# Variants of a minibinder against a bacterial DUF3291 protein

The target is a bacterial protein containing a DUF3291 domain, and the sequence used here may be only part of the whole protein.

Target sequence: MKYHLAQINIAHGKAGMDSALMQGFVDRLDEINALADGSPGFVWRLRGDDGSDATTIQAFDDPLLLVNMSVWEDLASLKQYVYKSVHVELIRDREAWFNKMIEAHQALWWVPEGHIPSVAEGKEKLEQLQQNGPGSVAFSFAKPAPYPLK

Starting binder, 91 residues: ESIFERISKMEPEELLKLAEKALEIAESGKRSINEDEEFKAIPNAIIMENYIKLDEEYPEFDPDEFGKIDELLELFRYIVEEFKKYVKALQ

Backbone model:
């Protein structure tokens, strides 16, 4: 059985996605998503109903809490995308758009090849990481679980 | 195994040694961190892996200060110095 790596991240926006404050983040989304789409090992990313980005998805009661998800062939492929300059610049500017979060706000987990996770699945994985810390069910970038045997 | 895959698997002490070496090369002027796109990819990978480990594992690391640094060489210098503190604290 081959496995792929799923990822979920959440971010707490300072204002609604249609606000002037958030425009700088929104303006970068097409470039960031195009970079992911063209990256080696990219499999899938969460998209809204119009097939664009995931910012219209309301996965939580808090309308400022954004969700994003993606699937990659392996951790190396995902990290290679994360390391690119455009993605680095988005991370460096995050304070302009997003509030600090105390709880873990990103989780990784292995899925069988061809499996596309639902938002509900991703939320469960993030909750598991928050409650239990990194482990075989859900893990973090810095403390990954090994590729599943067989 | 790619250099990016190796970087992602490095123990903190190994990653610090690589980061210090790459920073020395960037500071020497032999390769421009701002103009040599092929070289730039390696410093970016090292910066981001250091950042990931610091953000997750070092409570004294301030990601807001990281975000304020605009120049890539200064950012690289800053992250290496913060990572040194982290590695020392593990001992």
């Amino acid at each position: 059985m081959k496995y792929h790596l799923a990822q979920i991240n959440i971010a707490h926006g300072k204002a609604g996605m249609d606000s002037a404050l958030m425009q700088g983040f929104v303006d970068r989304l097409d470039e960031i998503n195009a970079l992911a789409d063209g990256s080696p090992g990219f499999v899938w990313r969460l998209r809204g109903d119009d097939g664009s980005d995931a910012t219209t998805i309301q996965a939580f009661d808090d309308p400022l809490l954004l969700v994003n998800m993606s699937v990659w062939e392996d951790l190396a492929s995902l990290k290679q995308y994360v390391y690119k300059s455009v993605h680095v610049e988005l991370i460096r500017d995050r304070e302009a758009w997003f509030n600090k979060m105390i709880e873990a706000h990103q989780a990784l987990w292995w899925v069988p090849e061809g499996h596309i996770p639902s938002v509900a699945e991703g939320k469960e994985k993030l909750e598991q990481l928050q409650q239990n810390g990194p482990g075989s069910v859900a893990f973090s970038f810095a403390k990954p679980a090994p590729y599943p045997l067989k | 195994e790619s250099i990016f895959e190796r970087i992602s698997k490095m123990e903190p002490e190994e990653l610090l040694k690589l980061a210090e070496k790459a920073l020395e090369i960037a500071e020497s002027g032999k390769r421009s961190i701002n103009e040599d796109e092929e070289f730039k990819a390696i410093p970016n990978a090292i910066i981001m892996e250091n950042y990931i480990k610091l953000d997750e594992e070092y409570p004294e690391f301030d990601p807001d200060e990281f975000g304020k640094i605009d120049e890539l060489l200064e950012l690289f210098r800053y992250i290496v110095e913060e990572f040194k503190k982290y590695v020392k604290a593990l001992q």

The site combines a largely helical stretch of the target, from K79 to E95, with loops that carry K100, H105 and S140 to K143. Nonpolar and aromatic side chains lie among charged ones, most of them positive. The binder faces this surface with helices 1, 3, 4 and 5. All structures and binding effects described here are computed predictions, not experimental measurements.

Each variant is made from the best binder so far, called the template, and is compared with it. Mutations always refer to the binder.

1. Does F4I/D64W reduce the binder's affinity for the target? No, predicted affinity rises greatly, and this variant becomes the template. Binder D64 forms a salt bridge with target K100 but sits near the like charge of E95. Tryptophan removes that repulsion and lies against target R94, E95, N99 and K100, while binder E57 and D62 gain salt bridges to target K143 and K100, respectively. In helix 1, isoleucine keeps phenylalanine's contact with target Y83 and gives up Q80. This variant alone cannot divide the credit between the mutations.

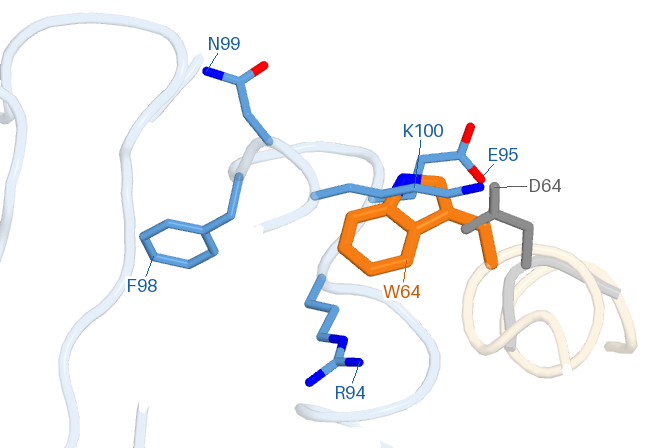
D64W beside target R94, E95, N99 and K100, with the old side chain gray, the new one orange and the target's residues blue. Each close-up shows one of several predicted models, with close polar atoms joined by dashes; the text counts only contacts that most of the models share.

2. True or false: I4M/W64L/D70Q weakens binding. True, it is predicted to be far weaker, and the binder can no longer be placed reliably on the target. In the template, I4 meets target Y83, W64 covers the patch around target E95, and the backbone of D70 hydrogen-bonds to target R92. Leucine may cover less of that patch than tryptophan, but any of the mutations could be responsible.

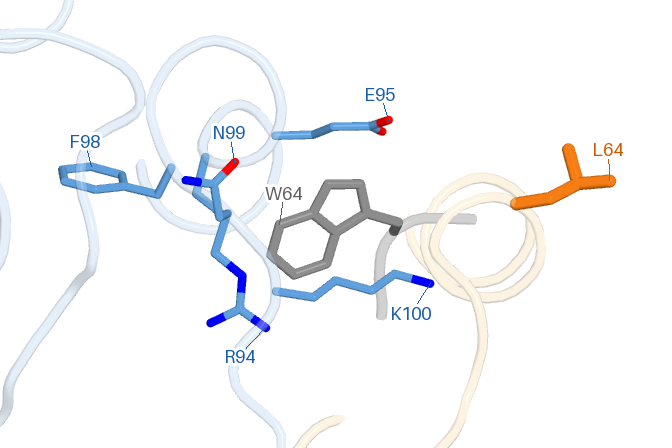
W64L laid onto the template's pose, near target R94, E95, N99 and K100.

3. Does W64D favour binding or disfavour it? It disfavours it in the prediction, so W64 stays in the template. Aspartate recovers its salt bridge to target K100, but gives up the broad contact of the ring and again brings a negative charge close to target E95. The salt bridge from binder E57 to target K143 also disappears. This reversal shows that tryptophan contributes to the first variant's gain.

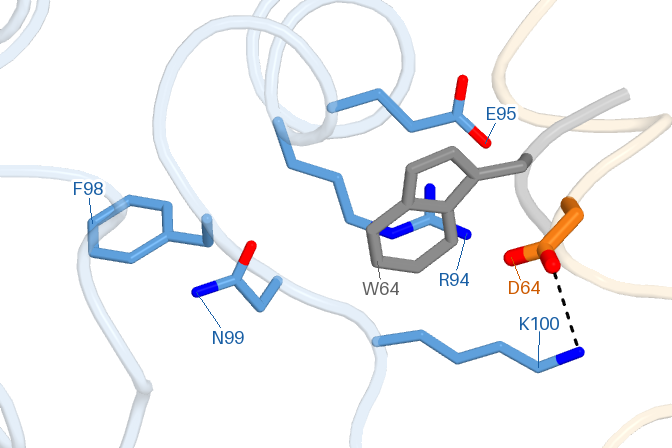
W64D with target R94, E95, F98, N99 and K100.

4. How does the E57D variant stack up against the template on binding? It is predicted to fall far behind. Glutamate in helix 3 rests against target A142 and K143 and forms a salt bridge with the lysine. Aspartate, one carbon shorter, keeps only the bridge. The binder shifts, with its S8 losing target K79 and its E56 no longer resting against target F141. Reach appears to matter here even when charge is preserved.

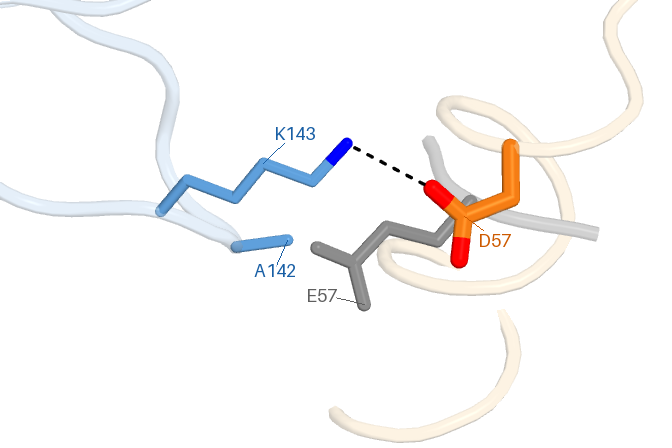
E57D beside target A142 and K143.

5. Would the F66L variant bind the target more weakly than the template, or more strongly? Much more weakly, the prediction suggests, with no dependable arrangement of the complex. Binder F66, in helix 4, lies against target I91. Leucine is also hydrophobic, but may fill that space less well among this template's neighbouring side chains.

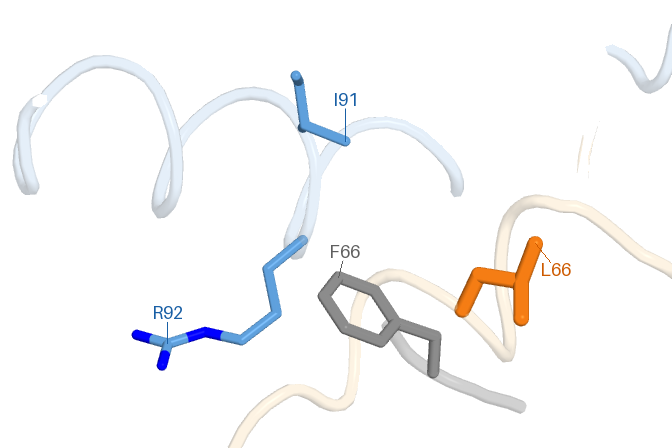
F66L beside target I91 and R92.

6. Does N44Y/W64K reduce the binder's affinity for the target? Yes, computed affinity drops sharply, and the binder's position becomes uncertain. Binder N44 only grazes target Y83, and tyrosine there needs considerably more room. Lysine at position 64 could pair with target E95, but it replaces a broad ring with a positive charge near target R94 and K100. Crowding and repulsion are both plausible causes.

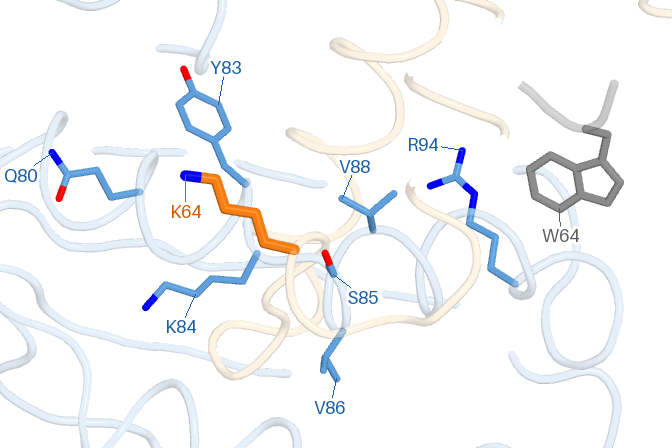
W64K laid onto the template's pose, with target residues including Y83, V88 and R94.

7. True or false: W64D/F66L/I69S weakens binding. False, modelled binding becomes stronger, and all three mutations enter the template. D64 now forms salt bridges with target R94 as well as K100, though it remains near E95. L66 keeps the contact with target I91, while S69 only brushes target R92, to which the backbone of I69 is hydrogen-bonded in the previous template. Binder N44, M48 and P63 gain contacts with target V88, V82 and R94, respectively, although Y51 loses its hydrogen bond to target R94.
W64D and F66L each fare worse alone, so their effects depend on their surroundings. Serine in the loop may let helix 4 settle differently, but I69S is not tested alone and the gain belongs to the combination.

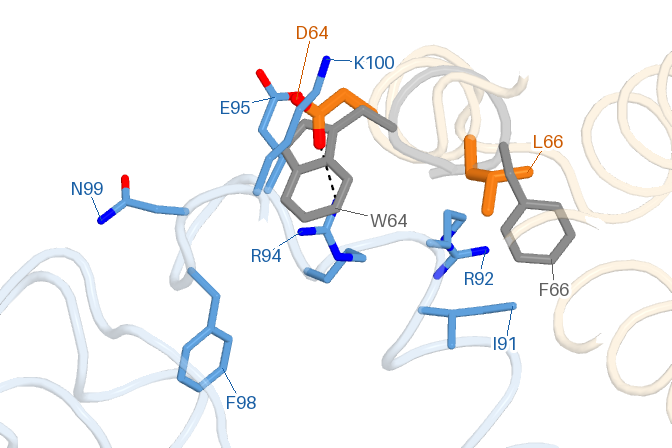
W64D and F66L with target I91, R92, R94, E95 and K100.

8. Does I4F favour binding or disfavour it? It strongly disfavours predicted binding, leaving no trustworthy placement on the target. Binder I4 sits against target Y83, and the larger, flatter phenylalanine may fit less comfortably there. The starting binder does accommodate F4, so the ring is not simply excluded, but this template clearly prefers isoleucine.

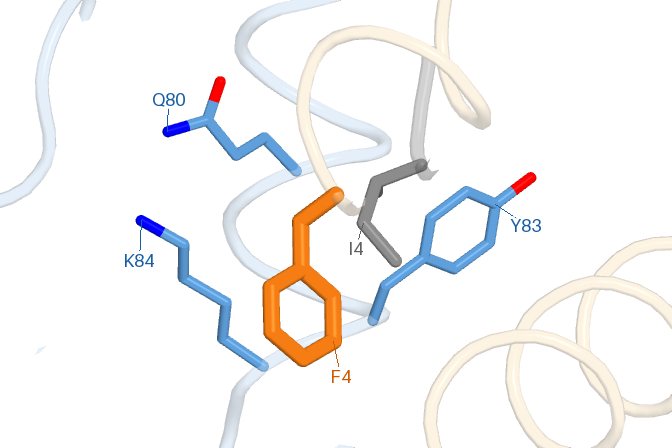
I4F beside target Q80, Y83 and K84.

9. How does the E56I variant stack up against the template on binding? It comes far behind in the prediction, with no settled complex. Binder E56 hydrogen-bonds to target S140 and to the backbone of F141 and A142. A carboxylate suits a loop that presents backbone amides, whereas the isoleucine side chain cannot form hydrogen bonds. Losing this polar anchor is the likely cause.

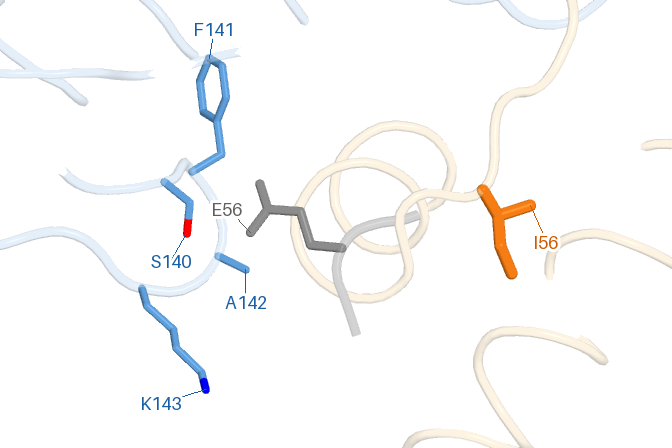
E56I laid onto the template's pose, beside target S140, F141, A142 and K143.

10. Would the I47W/M48V/D55L variant bind more weakly than the template, or more strongly? It is expected to bind far more weakly, and its docking is unresolved. Binder M48 reaches among target V82, Y83, H87, V88 and I91, a pocket that short, branched valine probably cannot fill. Tryptophan adds bulk where binder I47 meets target V88, and leucine cannot reproduce the hydrogen bond from binder D55 to target H105. Their separate costs are unknown.

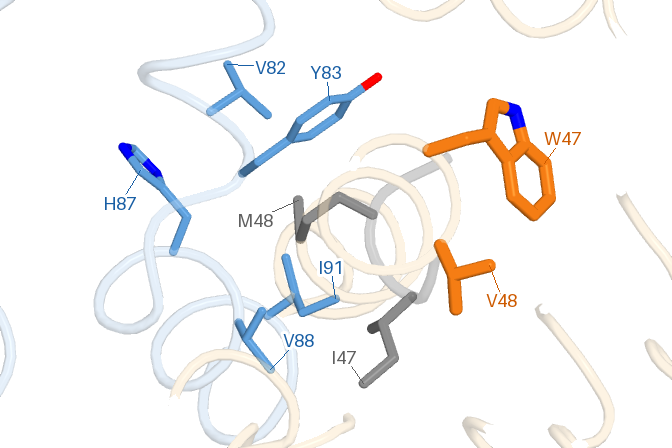
M48V and I47W laid onto the template's pose, with target V82, Y83, H87, V88 and I91.

11. Does I7L/E49N/K53T reduce the binder's affinity for the target? Yes, predicted affinity falls steeply, and no clear binding geometry emerges. Binder I7 and K53 make only glancing contact with target Y83 and A142, respectively, whereas E49 forms a salt bridge with target K79 and a hydrogen bond with Y83. The shorter, neutral asparagine is therefore the main suspect, although its effect is not isolated.

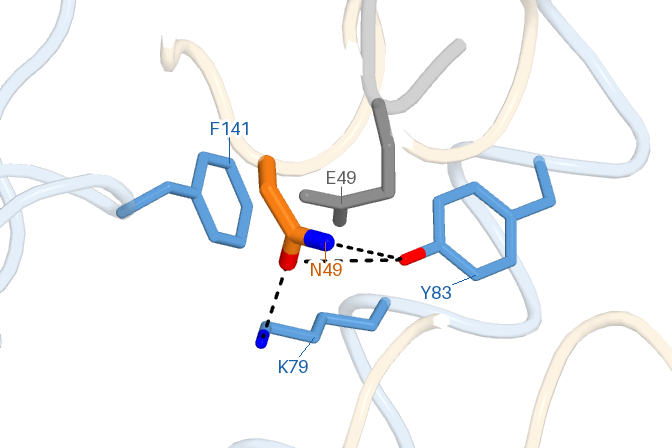
E49N with target K79, Y83 and F141.

12. True or false: I4V/A45R weakens binding. True, computed binding is much weaker, and the partners find no convincing fit. Binder I4 and A45 both lie against target Y83. Valine shortens one side chain, while arginine puts a long, charged group where a methyl sits. Either could disturb the close fit around the tyrosine.

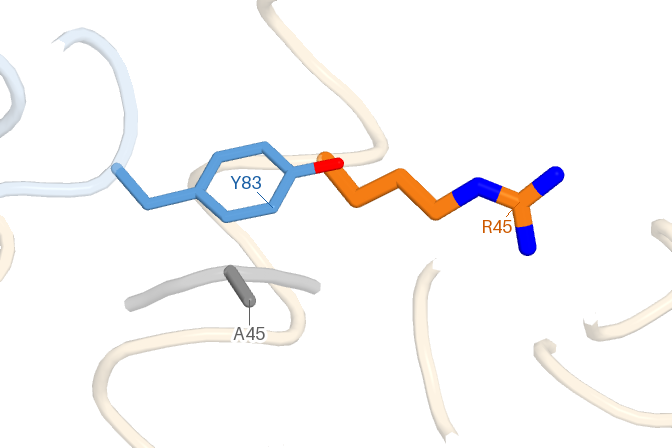
A45R laid onto the template's pose, beside target Y83.

13. Does E57N favour binding or disfavour it? It is predicted to disfavour it heavily, with the binder's orientation left in doubt. Binder E57 forms a salt bridge with target K143, and asparagine has neither its charge nor its length. Together with E57D, this suggests that the position needs glutamate's full reach, probably along with its charge.

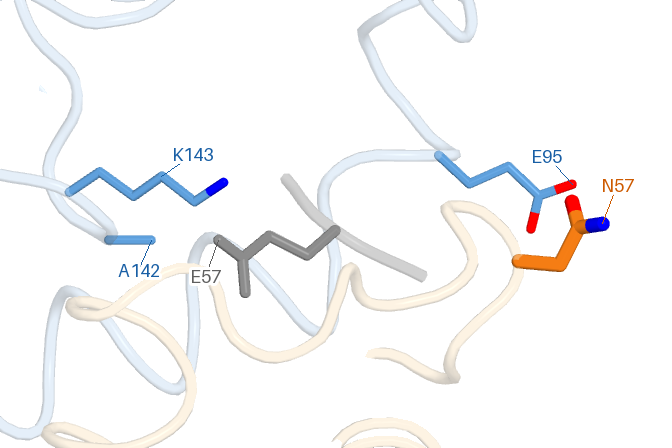
E57N with target E95, A142 and K143.

14. How does the I7E/S69Q variant stack up against the template on binding? It trails far behind in the modelling and cannot be positioned with any certainty. Binder I7 only skims target Y83, as S69 does target R92, so direct contacts do not explain the loss. A charge at hydrophobic position 7 might unsettle the binder's own fold, or glutamine might alter the loop.

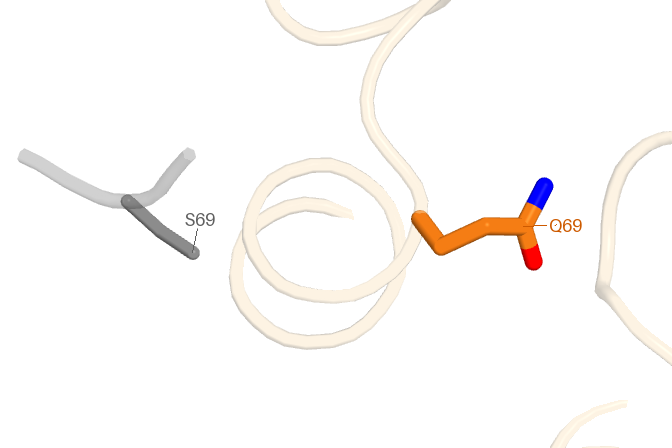
S69Q laid onto the template's pose, with no target residue close enough to be drawn.

15. Would the P43V variant bind the target more weakly than the template, or more strongly? More strongly, according to the prediction, and it becomes the template. Neither proline nor valine makes lasting contact with the target, so the contacts offer no explanation. Replacing proline restores a backbone amide and relaxes the local geometry, which might help helix 3 present the neighbouring N44 and A45.

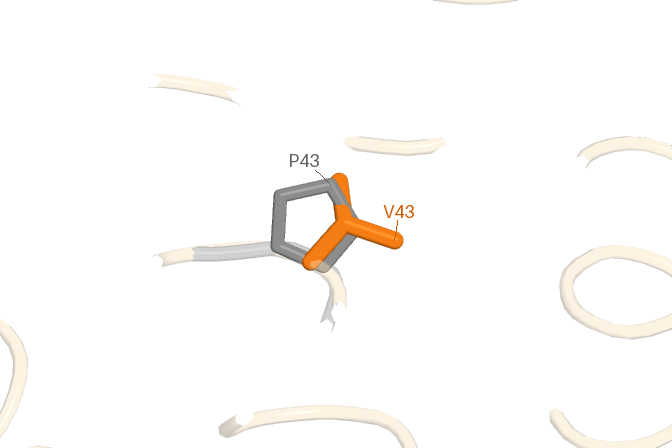
P43V, with no target residue near enough to appear.

16. Does A45V/E56D reduce the binder's affinity for the target? Yes, modelled affinity decreases greatly, and there is no reliable bound structure. Valine adds branching where binder A45 meets target Y83. Aspartate keeps the charge of binder E56 but may fall short of target S140 and the backbone of F141 and A142. Both mutations look conservative, and the result does not distinguish between them.

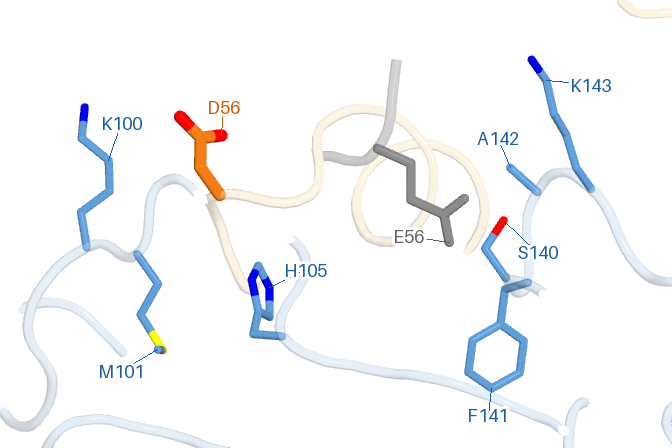
E56D laid onto the template's pose, with target residues including H105, S140, F141 and A142.

17. True or false: S8V/I52L weakens binding. True, it is predicted to be far weaker, although the binder still docks. V8 touches target K79 and Y83 but lacks the backbone hydrogen bond that S8 makes to K79. L52 retains target F141 and loses A142. Elsewhere, binder N44 loses target S85 and V88, and binder M48 loses target V82, suggesting that one or both mutations disturb the seating of helix 3.

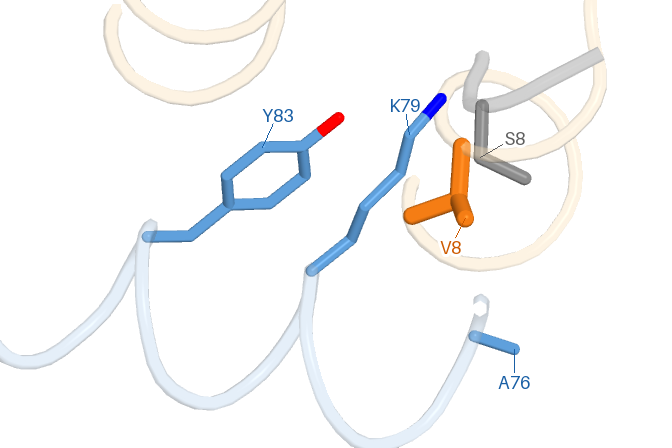
S8V beside target A76, K79 and Y83.

The best design overall is variant 15, which differs from the start by F4I/P43V/F66L/I69S and is predicted to bind far better.

Final sequence: ESIIERISKMEPEELLKLAEKALEIAESGKRSINEDEEFKAIVNAIIMENYIKLDEEYPEFDPDELGKSDELLELFRYIVEEFKKYVKALQ

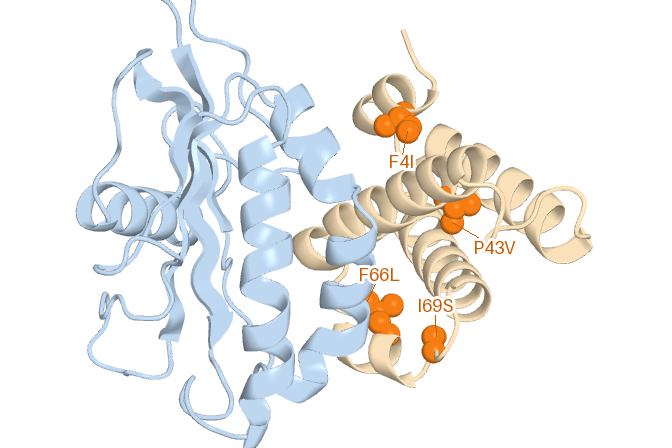
The whole final complex, with the target pale blue, the binder pale orange and the side chains that differ from the start as orange spheres.

What does this target want from a binder? The predictions favour a closely fitted hydrophobic centre, supplied mostly by helix 3. Long, flexible M48 reaches into the pocket between target Y83 and I91, while small A45 and aliphatic I4 lie against that tyrosine. Binder I47, Y51 and I52 extend the surface over target V88, I91 and F141.

Around this centre, they favour acidic side chains of sufficient length: glutamate at binder position 56 for the target's S140 to A142 loop, at 57 for target K143 and, on less direct evidence, at 49 for target K79. Helix 4 and its following loop are best judged as a unit, since tryptophan beats aspartate at position 64 alongside F66 and I69, yet D64, L66 and S69 together do better still. Away from the contacts, valine is preferred to proline at binder position 43.

The predictions argue against shortening or neutralising those glutamates, or restoring phenylalanine at position 4. Variants with several mutations also caution against enlarging binder A45 or trimming M48. At this site, even a chemically similar replacement can carry a large predicted cost.